Q: Which surface of this Enterococcus DUF4649 domain-containing protein does the nanobody cover?

The target sequence is: MLEIHYLKNGSKEIATVESPERFLASQYLEVPPFEDHYPVEEVFLDGKRITLRDRTISGLFNYLNTK

The starting binder is: QVQLVESGGGLVQAGGSLRLSCAASGYTSSINIMGWFRQAPGKEREGVAAMFLAIDLALYADSVKGRFTISRDKGKNTVYLQMDSLKPEDTATYYCAAGLPGGRYRTDRQWGQGTQVTVSS

Predicted complex (target, then binder):
Amino acid sequence: MLEIHYLKNGSKEIATVESPERFLASQYLEVPPFEDHYPVEEVFLDGKRITLRDRTISGLFNYLNTK
Amino acid sequence: QVQLVESGGGLVQAGGSLRLSCAASGYTSSINIMGWFRQAPGKEREGVAAMFLAIDLALYADSVKGRFTISRDKGKNTVYLQMDSLKPEDTATYYCAAGLPGGRYRTDRQWGQGTQVTVSS
């Protein structure tokens, strides 16, 4: 379970995605609610905090797409 | 290098079906996502369907959900797009794309040359 705390046009939002793979595939299709440039404040994967070098949606994608 | 070759396009009447194929060759062991995009003249390219290959996870654009099915052959680097209940607005050039791990997904896609699908009313 991926939990994403991000800013959408300055507003704080929290989204839950079933898995990293679902997040990756939805971003690949360019149909998700997440724009690449949205700032990411925090991310949790199965309850564990993830530290991002690039704190944006695109940075999260690149982090998860390393396998 | 990965090369993608699409096939299966053609002319079909509304309500009909087509099956597109995309065969990947070359440096294919690192492909993690394959998908289909389409572009009609004068419009932006849009995503249609994608599959995360390791777990056969399929996602679809809302406009094709329930009508199109992405699938693949296990053991081959070939994906298919079964297109049923076709509408004139499905008319476009359809492109296969492949994503690679470790790269920027949105900018590091490998693209095929495209196959034309025309749906007449």
């Amino acid at each position: 379970m991926l939990e994403i705390h991000y800013l959408k046009n300055g507003s704080k939002e929290i989204a839950t995605v079933e898995s990293p793979e679902r997040f990756l595939a939805s971003q690949y299709l360019e149909v998700p609610p997440f724009e690449d440039h949205y700032p990411v404040e925090e991310v949790f994967l199965d309850g564990k905090r993830i530290t991002l070098r690039d704190r944006t949606i695109s940075g999260l994608f690149n982090y998860l797409n390393t396998k | 290098q990965v090369q993608l070759v699409e096939s299966g396009g053609g002319l079909v009447q509304a309500g009909g079906s087509l099956r597109l194929s995309c065969a990947a060759s070359g440096y294919t062991s690192s492909i993690n996502i394959m998908g289909w995009f389409r572009q009609a003249p004068g419009k932006e390219r849009e995503g249609v369907a994608a599959m995360f290959l390791a777990i056969d996870l399929a996602l679809y654009a809302d406009s094709v959900k329930g009508r199109f099915t992405i699938s693949r052959d296990k053991g081959k680097n070939t994906v298919y797009l079964q297109m049923d209940s076709l509408k004139p607005e499905d008319t476009a050039t359809y492109y296969c794309a492949a994503g690679l791990p470790g790269g920027r997904y949105r900018t590091d896609r490998q693209w095929g040359q495209g196959t034309q699908v025309t749906v007449s009313s």

A: A mostly helical face, including target residues Glu21 to Leu29, Phe61 and Asn65, beside a loop carrying the acidic Glu30 and Asp36. Nanobody numbering here is simply sequential. All structures and outcomes come from computer prediction, and none is confirmed by experiment.

Q: In which direction does mutating the binder's isoleucine 33 to tryptophan push binding?

A: Downward, in the prediction. Ile33, in CDR1, rests against target Leu24 and Tyr28, while the tryptophan variant cannot be placed reliably. The large ring probably does not fit there. The starting design remains the parent sequence.

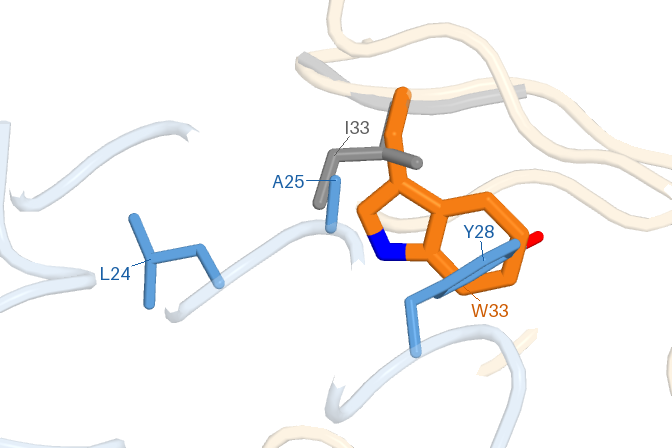
Isoleucine 33 to tryptophan near target Leu24, Ala25 and Tyr28, with the old side chain gray, the new one orange and target residues blue. These views use one predicted model apiece and draw its polar contacts as dashes; the discussion ignores those that don't recur across predictions.

Q: I only have budget for variants that improve binding. Does glycine 102 to histidine qualify?

A: It doesn't; predicted binding is about flat. Gly102, in CDR3, only brushes target Asn65 and Thr66, and histidine finds no lasting contact. Binder Gly99 gains a backbone hydrogen bond to target Tyr28, while binder Tyr105 leaves Tyr28 and Phe61. The parent sequence stays.

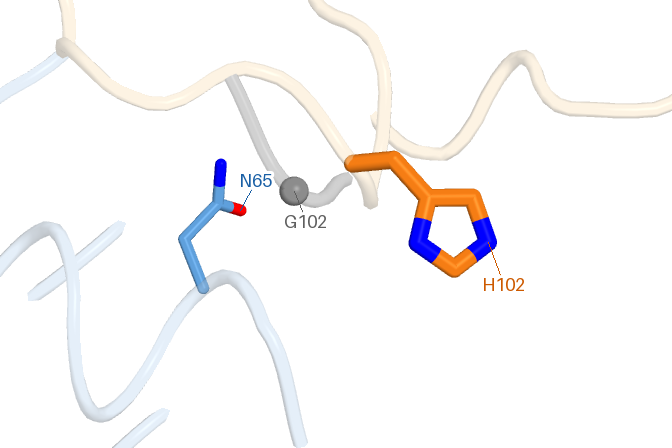
Glycine 102 to histidine beside target Asn65.

Q: Say whether proline 101 to asparagine hurts or helps binding.

A: It helps greatly, by prediction, and is carried forward. The contacts do not explain why: this CDR3 proline grazes target Asn65, asparagine holds no steady contact, and binder Arg106 loses its hydrogen bond to the backbone of target Gln27. Removing proline's ring may free the loop to take a better shape.

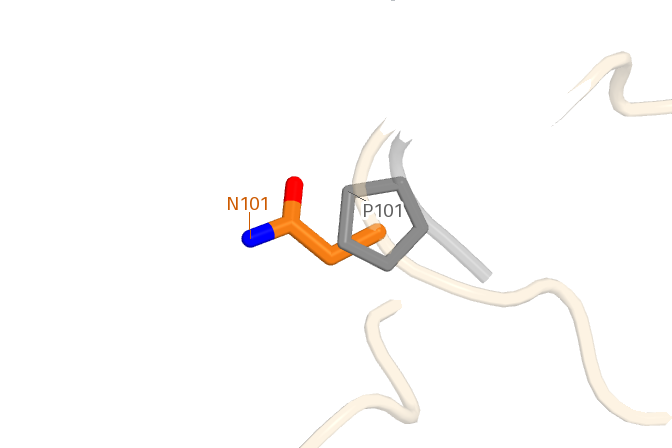
Proline 101 to asparagine, with no target residue close enough to draw.

Q: Is the arginine 109 to glutamine variant a weaker or stronger partner?

A: Much weaker, the model suggests, so Arg109 stays. This CDR3 arginine lies against target Tyr28 and hydrogen bonds to its backbone. Glutamine keeps only the packing, and new contacts from binder Asn101 and Tyr105 do not compensate. Charge may matter too, since Arg109 pairs with target Glu30 in the starting design.

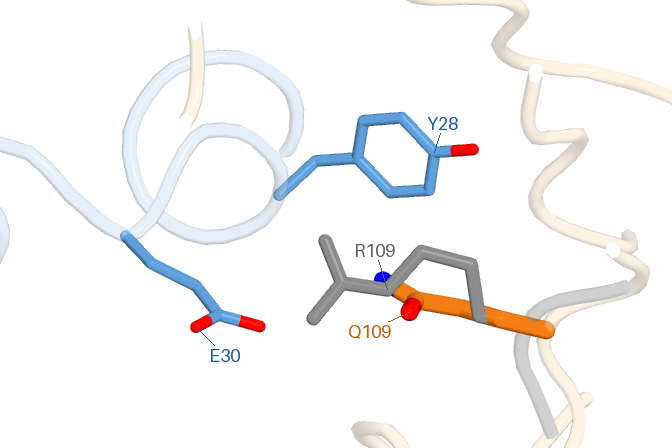
Arginine 109 to glutamine near target Tyr28 and Glu30.

Q: Would leucine 57 to methionine, glycine 99 to leucine and glycine 103 to serine together disrupt binding?

A: No, they enhance predicted binding, and this becomes the parent sequence. In CDR2, Met57 keeps leucine's contact with target Glu21 and adds Arg22. In CDR3, where the glycines hardly reach the target, Leu99 now packs against Tyr28, Phe61 and Asn65, and the Ser103 backbone hydrogen bonds to Asn62 and Asn65. Leucine suits those aromatic neighbors, but no mutation can be credited separately.

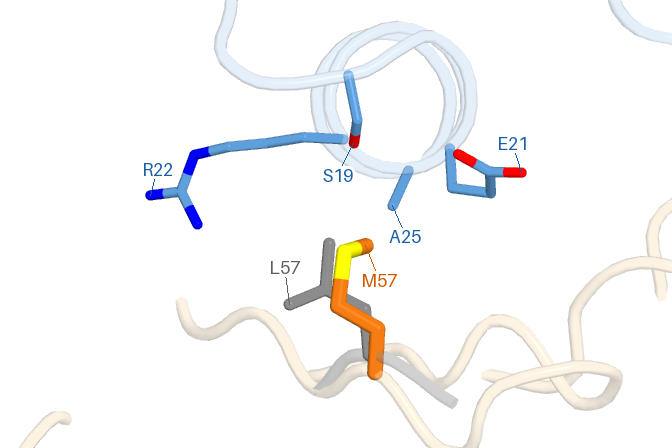
Leucine 57 to methionine near target Glu21, Arg22 and Ala25.

Q: How would glycine 35 to leucine change engagement with the target?

A: It sharply weakens modelled engagement and is dropped. Gly35, in CDR1, just touches target Tyr28, and with leucine no dependable pose emerges. Glycine's lack of a side chain probably leaves room for the tyrosine.

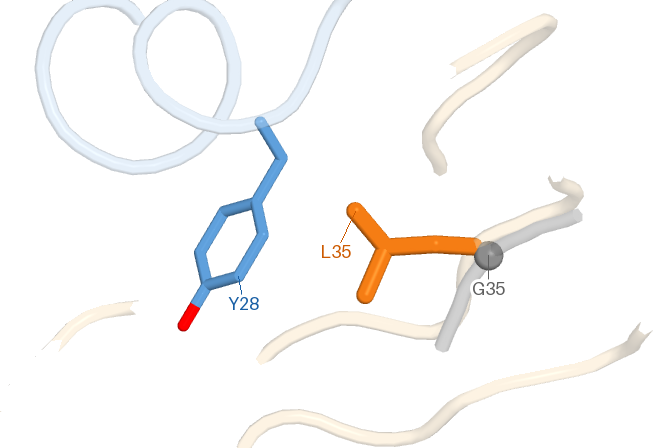
Glycine 35 to leucine beside target Tyr28.

Q: Which way does arginine 106 to glutamate move binding?

A: Down, as predicted, so the arginine is kept. From CDR3 it forms salt bridges with target Glu30 and Asp36 and packs against Gln27, Pro33 and Phe61. Glutamate instead puts a negative charge near Asp36, and the backbone bonds from binder Gly102 and Ser103 to target Asn62 disappear. This acidic patch appears to favor a long, positive side chain.

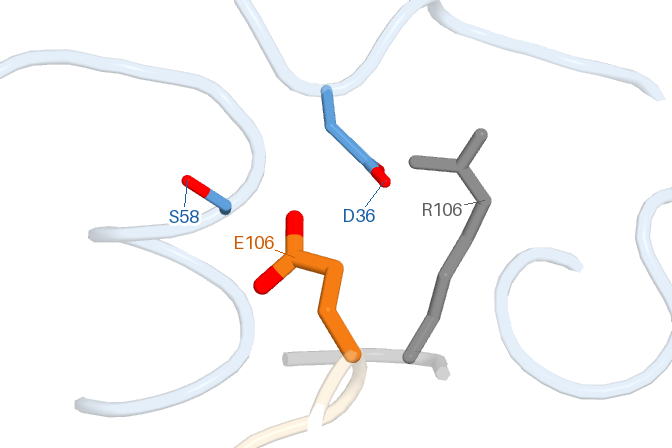
Arginine 106 to glutamate near target Asp36 and Ser58.

Q: Does leucine 59 to histidine earn a place in my budget?

A: It doesn't; computed binding goes down, and the parent sequence stands. Leu59, in CDR2, covers target Ala25, Ser26 and Leu29. Histidine loses Ser26, and binder Gly102 loses its bond to target Asn62. A flat, polar ring probably matches this largely nonpolar spot less well.

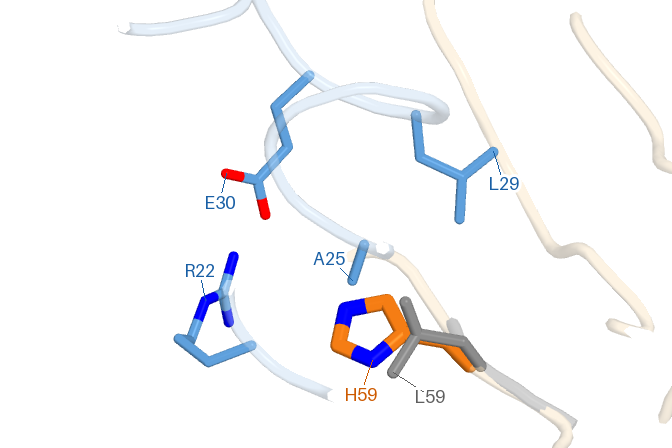
Leucine 59 to histidine near target Arg22, Ala25, Leu29 and Glu30.

Q: Do leucine 59 to isoleucine, glycine 102 to aspartate and tyrosine 105 to asparagine together hurt or help?

A: They hurt predicted binding and are discarded. Ile59, like histidine, misses target Ser26. Asp102 loses glycine's backbone bonds to target Asn62 and Asn65, and Asn105, in CDR3, loses tyrosine's contact with target Ser58. The pose also shifts, moving binder Ile33 from target Leu24 and Ala25 to Phe61. Any of the mutations could be responsible.

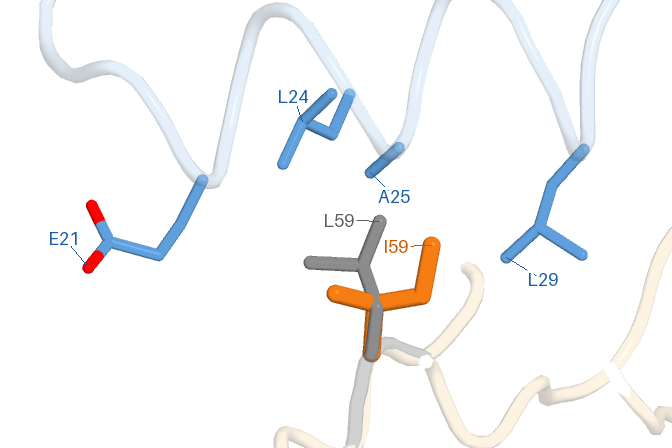
Leucine 59 to isoleucine near target Leu24, Ala25 and Leu29.

Q: Is the phenylalanine 52 to tyrosine variant a weaker or stronger partner?

A: Stronger, it appears from the model, and it becomes the parent sequence. Phe52, in CDR2, touches target Glu21 and Leu24, whereas tyrosine touches only Glu21, so the contacts leave the gain unexplained. A hydroxyl may suit the polar surroundings of the glutamate, though no hydrogen bond is predicted.

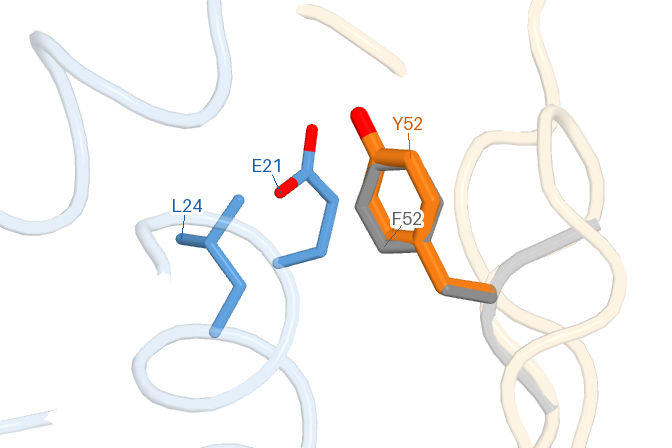
Phenylalanine 52 to tyrosine beside target Glu21 and Leu24.

Q: Would leucine 99 to tyrosine, glycine 102 to histidine and tyrosine 105 to phenylalanine disrupt binding?

A: Yes, predicted binding is severely disrupted, and none is kept. Tyr99 touches the same target residues as leucine, but His102 loses the backbone bonds to target Asn62 and Asn65, and Phe105 leaves target Ser58. Histidine at 102 is neutral in the starting design, where glycine lacks those bonds. It may cost more here, though this combination cannot show that.

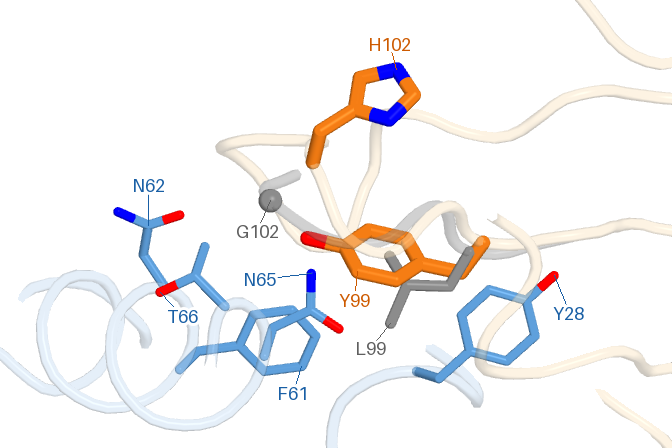
Leucine 99 to tyrosine and glycine 102 to histidine near target Tyr28, Phe61, Asn62 and Asn65.

Q: How would arginine 106 to glutamine change engagement?

A: It greatly weakens computed engagement, so Arg106 remains. Glutamine touches and hydrogen bonds to target Asp36, but gives up the salt bridges and arginine's broad packing. Binder Gly102 and Ser103 again let go of target Asn62. Since a neutral residue fares no better than glutamate, losing arginine probably matters more than charge repulsion.

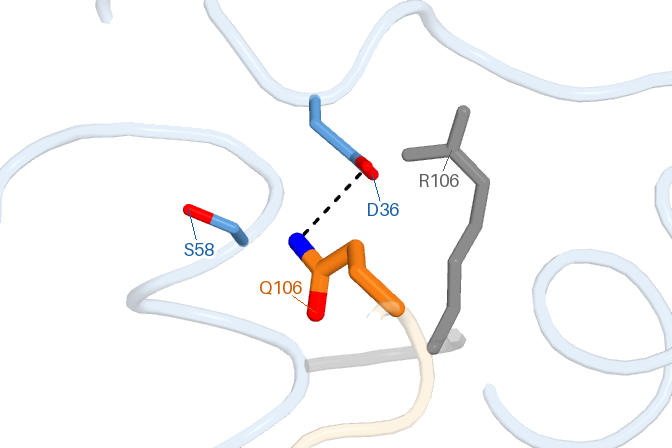
Arginine 106 to glutamine near target Asp36 and Ser58.

Q: In which direction do asparagine 32 to serine, isoleucine 33 to tryptophan and tyrosine 52 to arginine push binding?

A: Steeply downward in the prediction, leaving the parent sequence in place. In that design, CDR1's Asn32 hydrogen bonds to target Asn65, Ile33 meets Leu24, Ala25 and Tyr28, and Tyr52 meets Glu21. The variant has no trustworthy pose. Trp33 is a suspect, since it does the same alone, but the others may contribute.

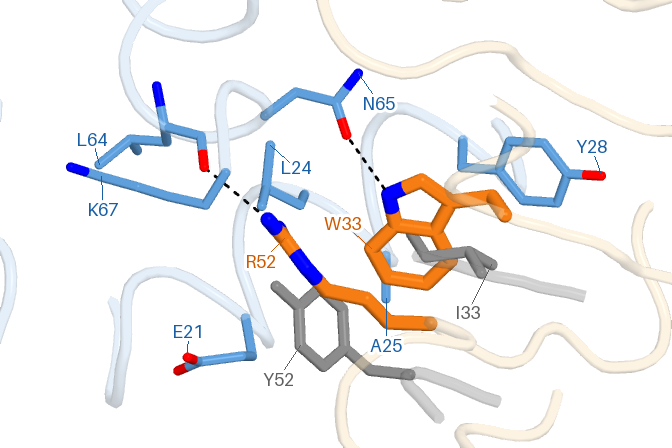
Isoleucine 33 to tryptophan and tyrosine 52 to arginine near target Glu21, Leu24, Ala25 and Tyr28.

Q: Do alanine 98 to isoleucine, leucine 99 to tyrosine and serine 103 to leucine qualify for my budget?

A: They don't; predicted binding falls a long way, and all are dropped. In CDR3, Ile98 loses alanine's backbone bond to target Tyr28, Tyr99 keeps leucine's partners, and Leu103 holds target Asn65 but releases Asn62. Binder Leu100 and Gly102 also lose backbone bonds. The added bulk may distort the loop, though no single mutation can be blamed.

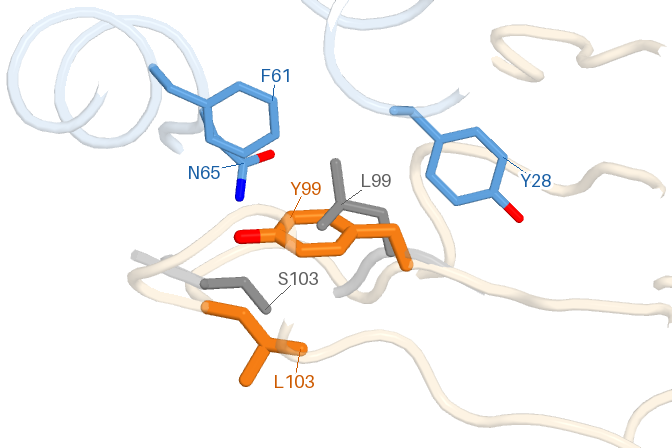
Leucine 99 to tyrosine and serine 103 to leucine near target Tyr28, Phe61 and Asn65.

Q: Say whether asparagine 101 to proline hurts or helps.

A: It hurts badly, by prediction, so Asn101 stays. In this parent sequence the asparagine hydrogen bonds to the backbone of target Lys67, while proline merely skims Asn65. Binder Ala50 also loses target Tyr28 and Leu29. Asparagine is thus favored in both backgrounds, perhaps for loop flexibility, since its earlier gain comes without that bond.

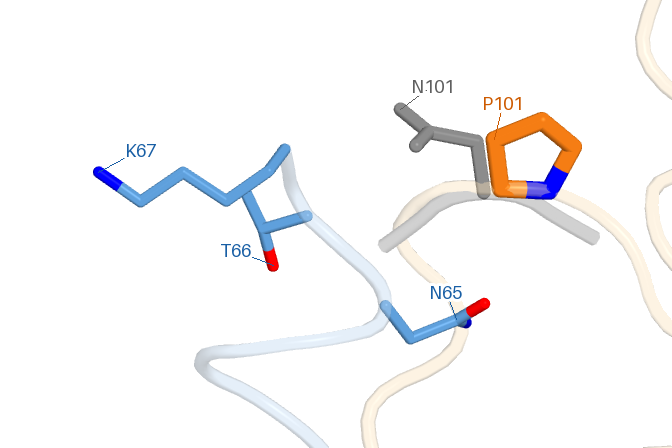
Asparagine 101 to proline near target Asn65, Thr66 and Lys67.

Q: Is the asparagine 32 to serine variant a weaker or stronger partner?

A: Apparently neither, in the model, and the parent sequence is unchanged. Serine still hydrogen bonds to target Asn65, losing only the bond to its backbone, so a small polar residue seems sufficient. That points toward Trp33 or Arg52 as the trouble in the earlier combination.

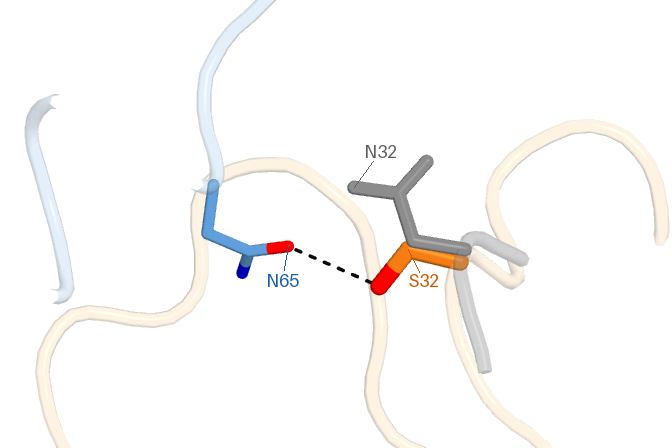
Asparagine 32 to serine beside target Asn65.

Q: Would isoleucine 33 to histidine disrupt binding?

A: Yes, predicted binding drops heavily, and Ile33 is retained. Its packing against target Leu24, Ala25 and Tyr28 gives way to a complex that cannot be modelled with confidence. With histidine and tryptophan both unfavorable, this site seems to prefer a compact aliphatic side chain to a ring.

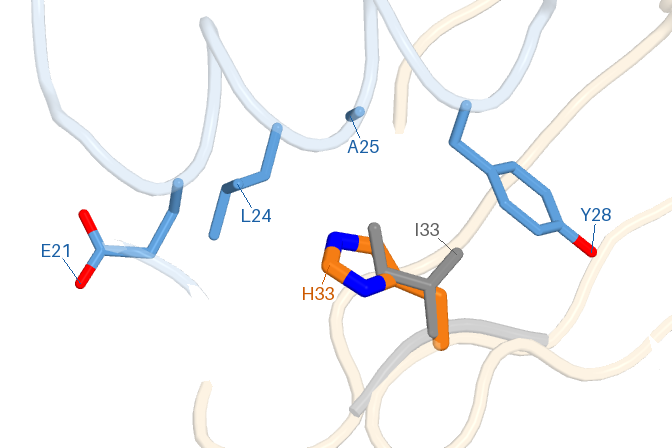
Isoleucine 33 to histidine near target Glu21, Leu24, Ala25 and Tyr28.

Q: Which design is best overall?

A: The one combining phenylalanine 52 to tyrosine, leucine 57 to methionine, glycine 99 to leucine, proline 101 to asparagine and glycine 103 to serine. Its predicted binding is far better than the starting design's, and its interface is modelled confidently.

Its sequence is: QVQLVESGGGLVQAGGSLRLSCAASGYTSSINIMGWFRQAPGKEREGVAAMYLAIDMALYADSVKGRFTISRDKGKNTVYLQMDSLKPEDTATYYCAALLNGSRYRTDRQWGQGTQVTVSS

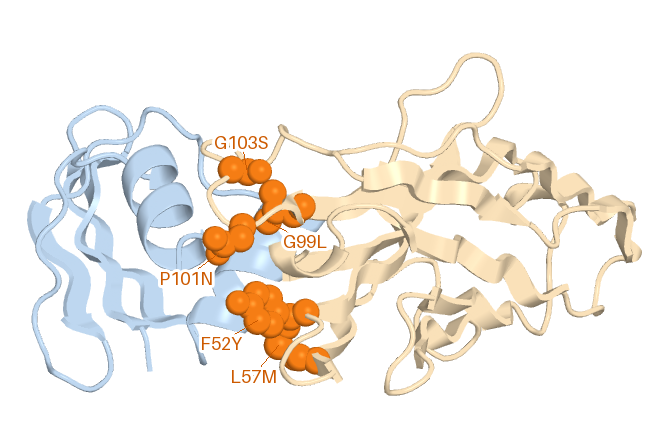
The final complex, with the target pale blue, the binder pale orange and side chains that differ from the start as orange spheres.

Q: What does this target want from a binder?

A: The predictions favor a close, mostly nonpolar fit around target Tyr28 and its helix: isoleucine at binder position 33, glycine at 35 and leucine at 59. Tyrosine is preferred to phenylalanine at 52, beside target Glu21. Met57, Leu99 and Ser103 are supported only as a group.

They also favor arginine at binder positions 106 and 109, facing the target's acidic Glu30 and Asp36, and a CDR3 whose backbone can hydrogen bond to target Tyr28, Asn62 and Asn65, with asparagine at 101. Binder position 32 accepts either asparagine or serine.

They argue against rings at binder position 33, bulk at 35, histidine at 59, proline at 101 and loss of either arginine. Enlarging several CDR3 side chains between 98 and 103 at once also looks unfavorable.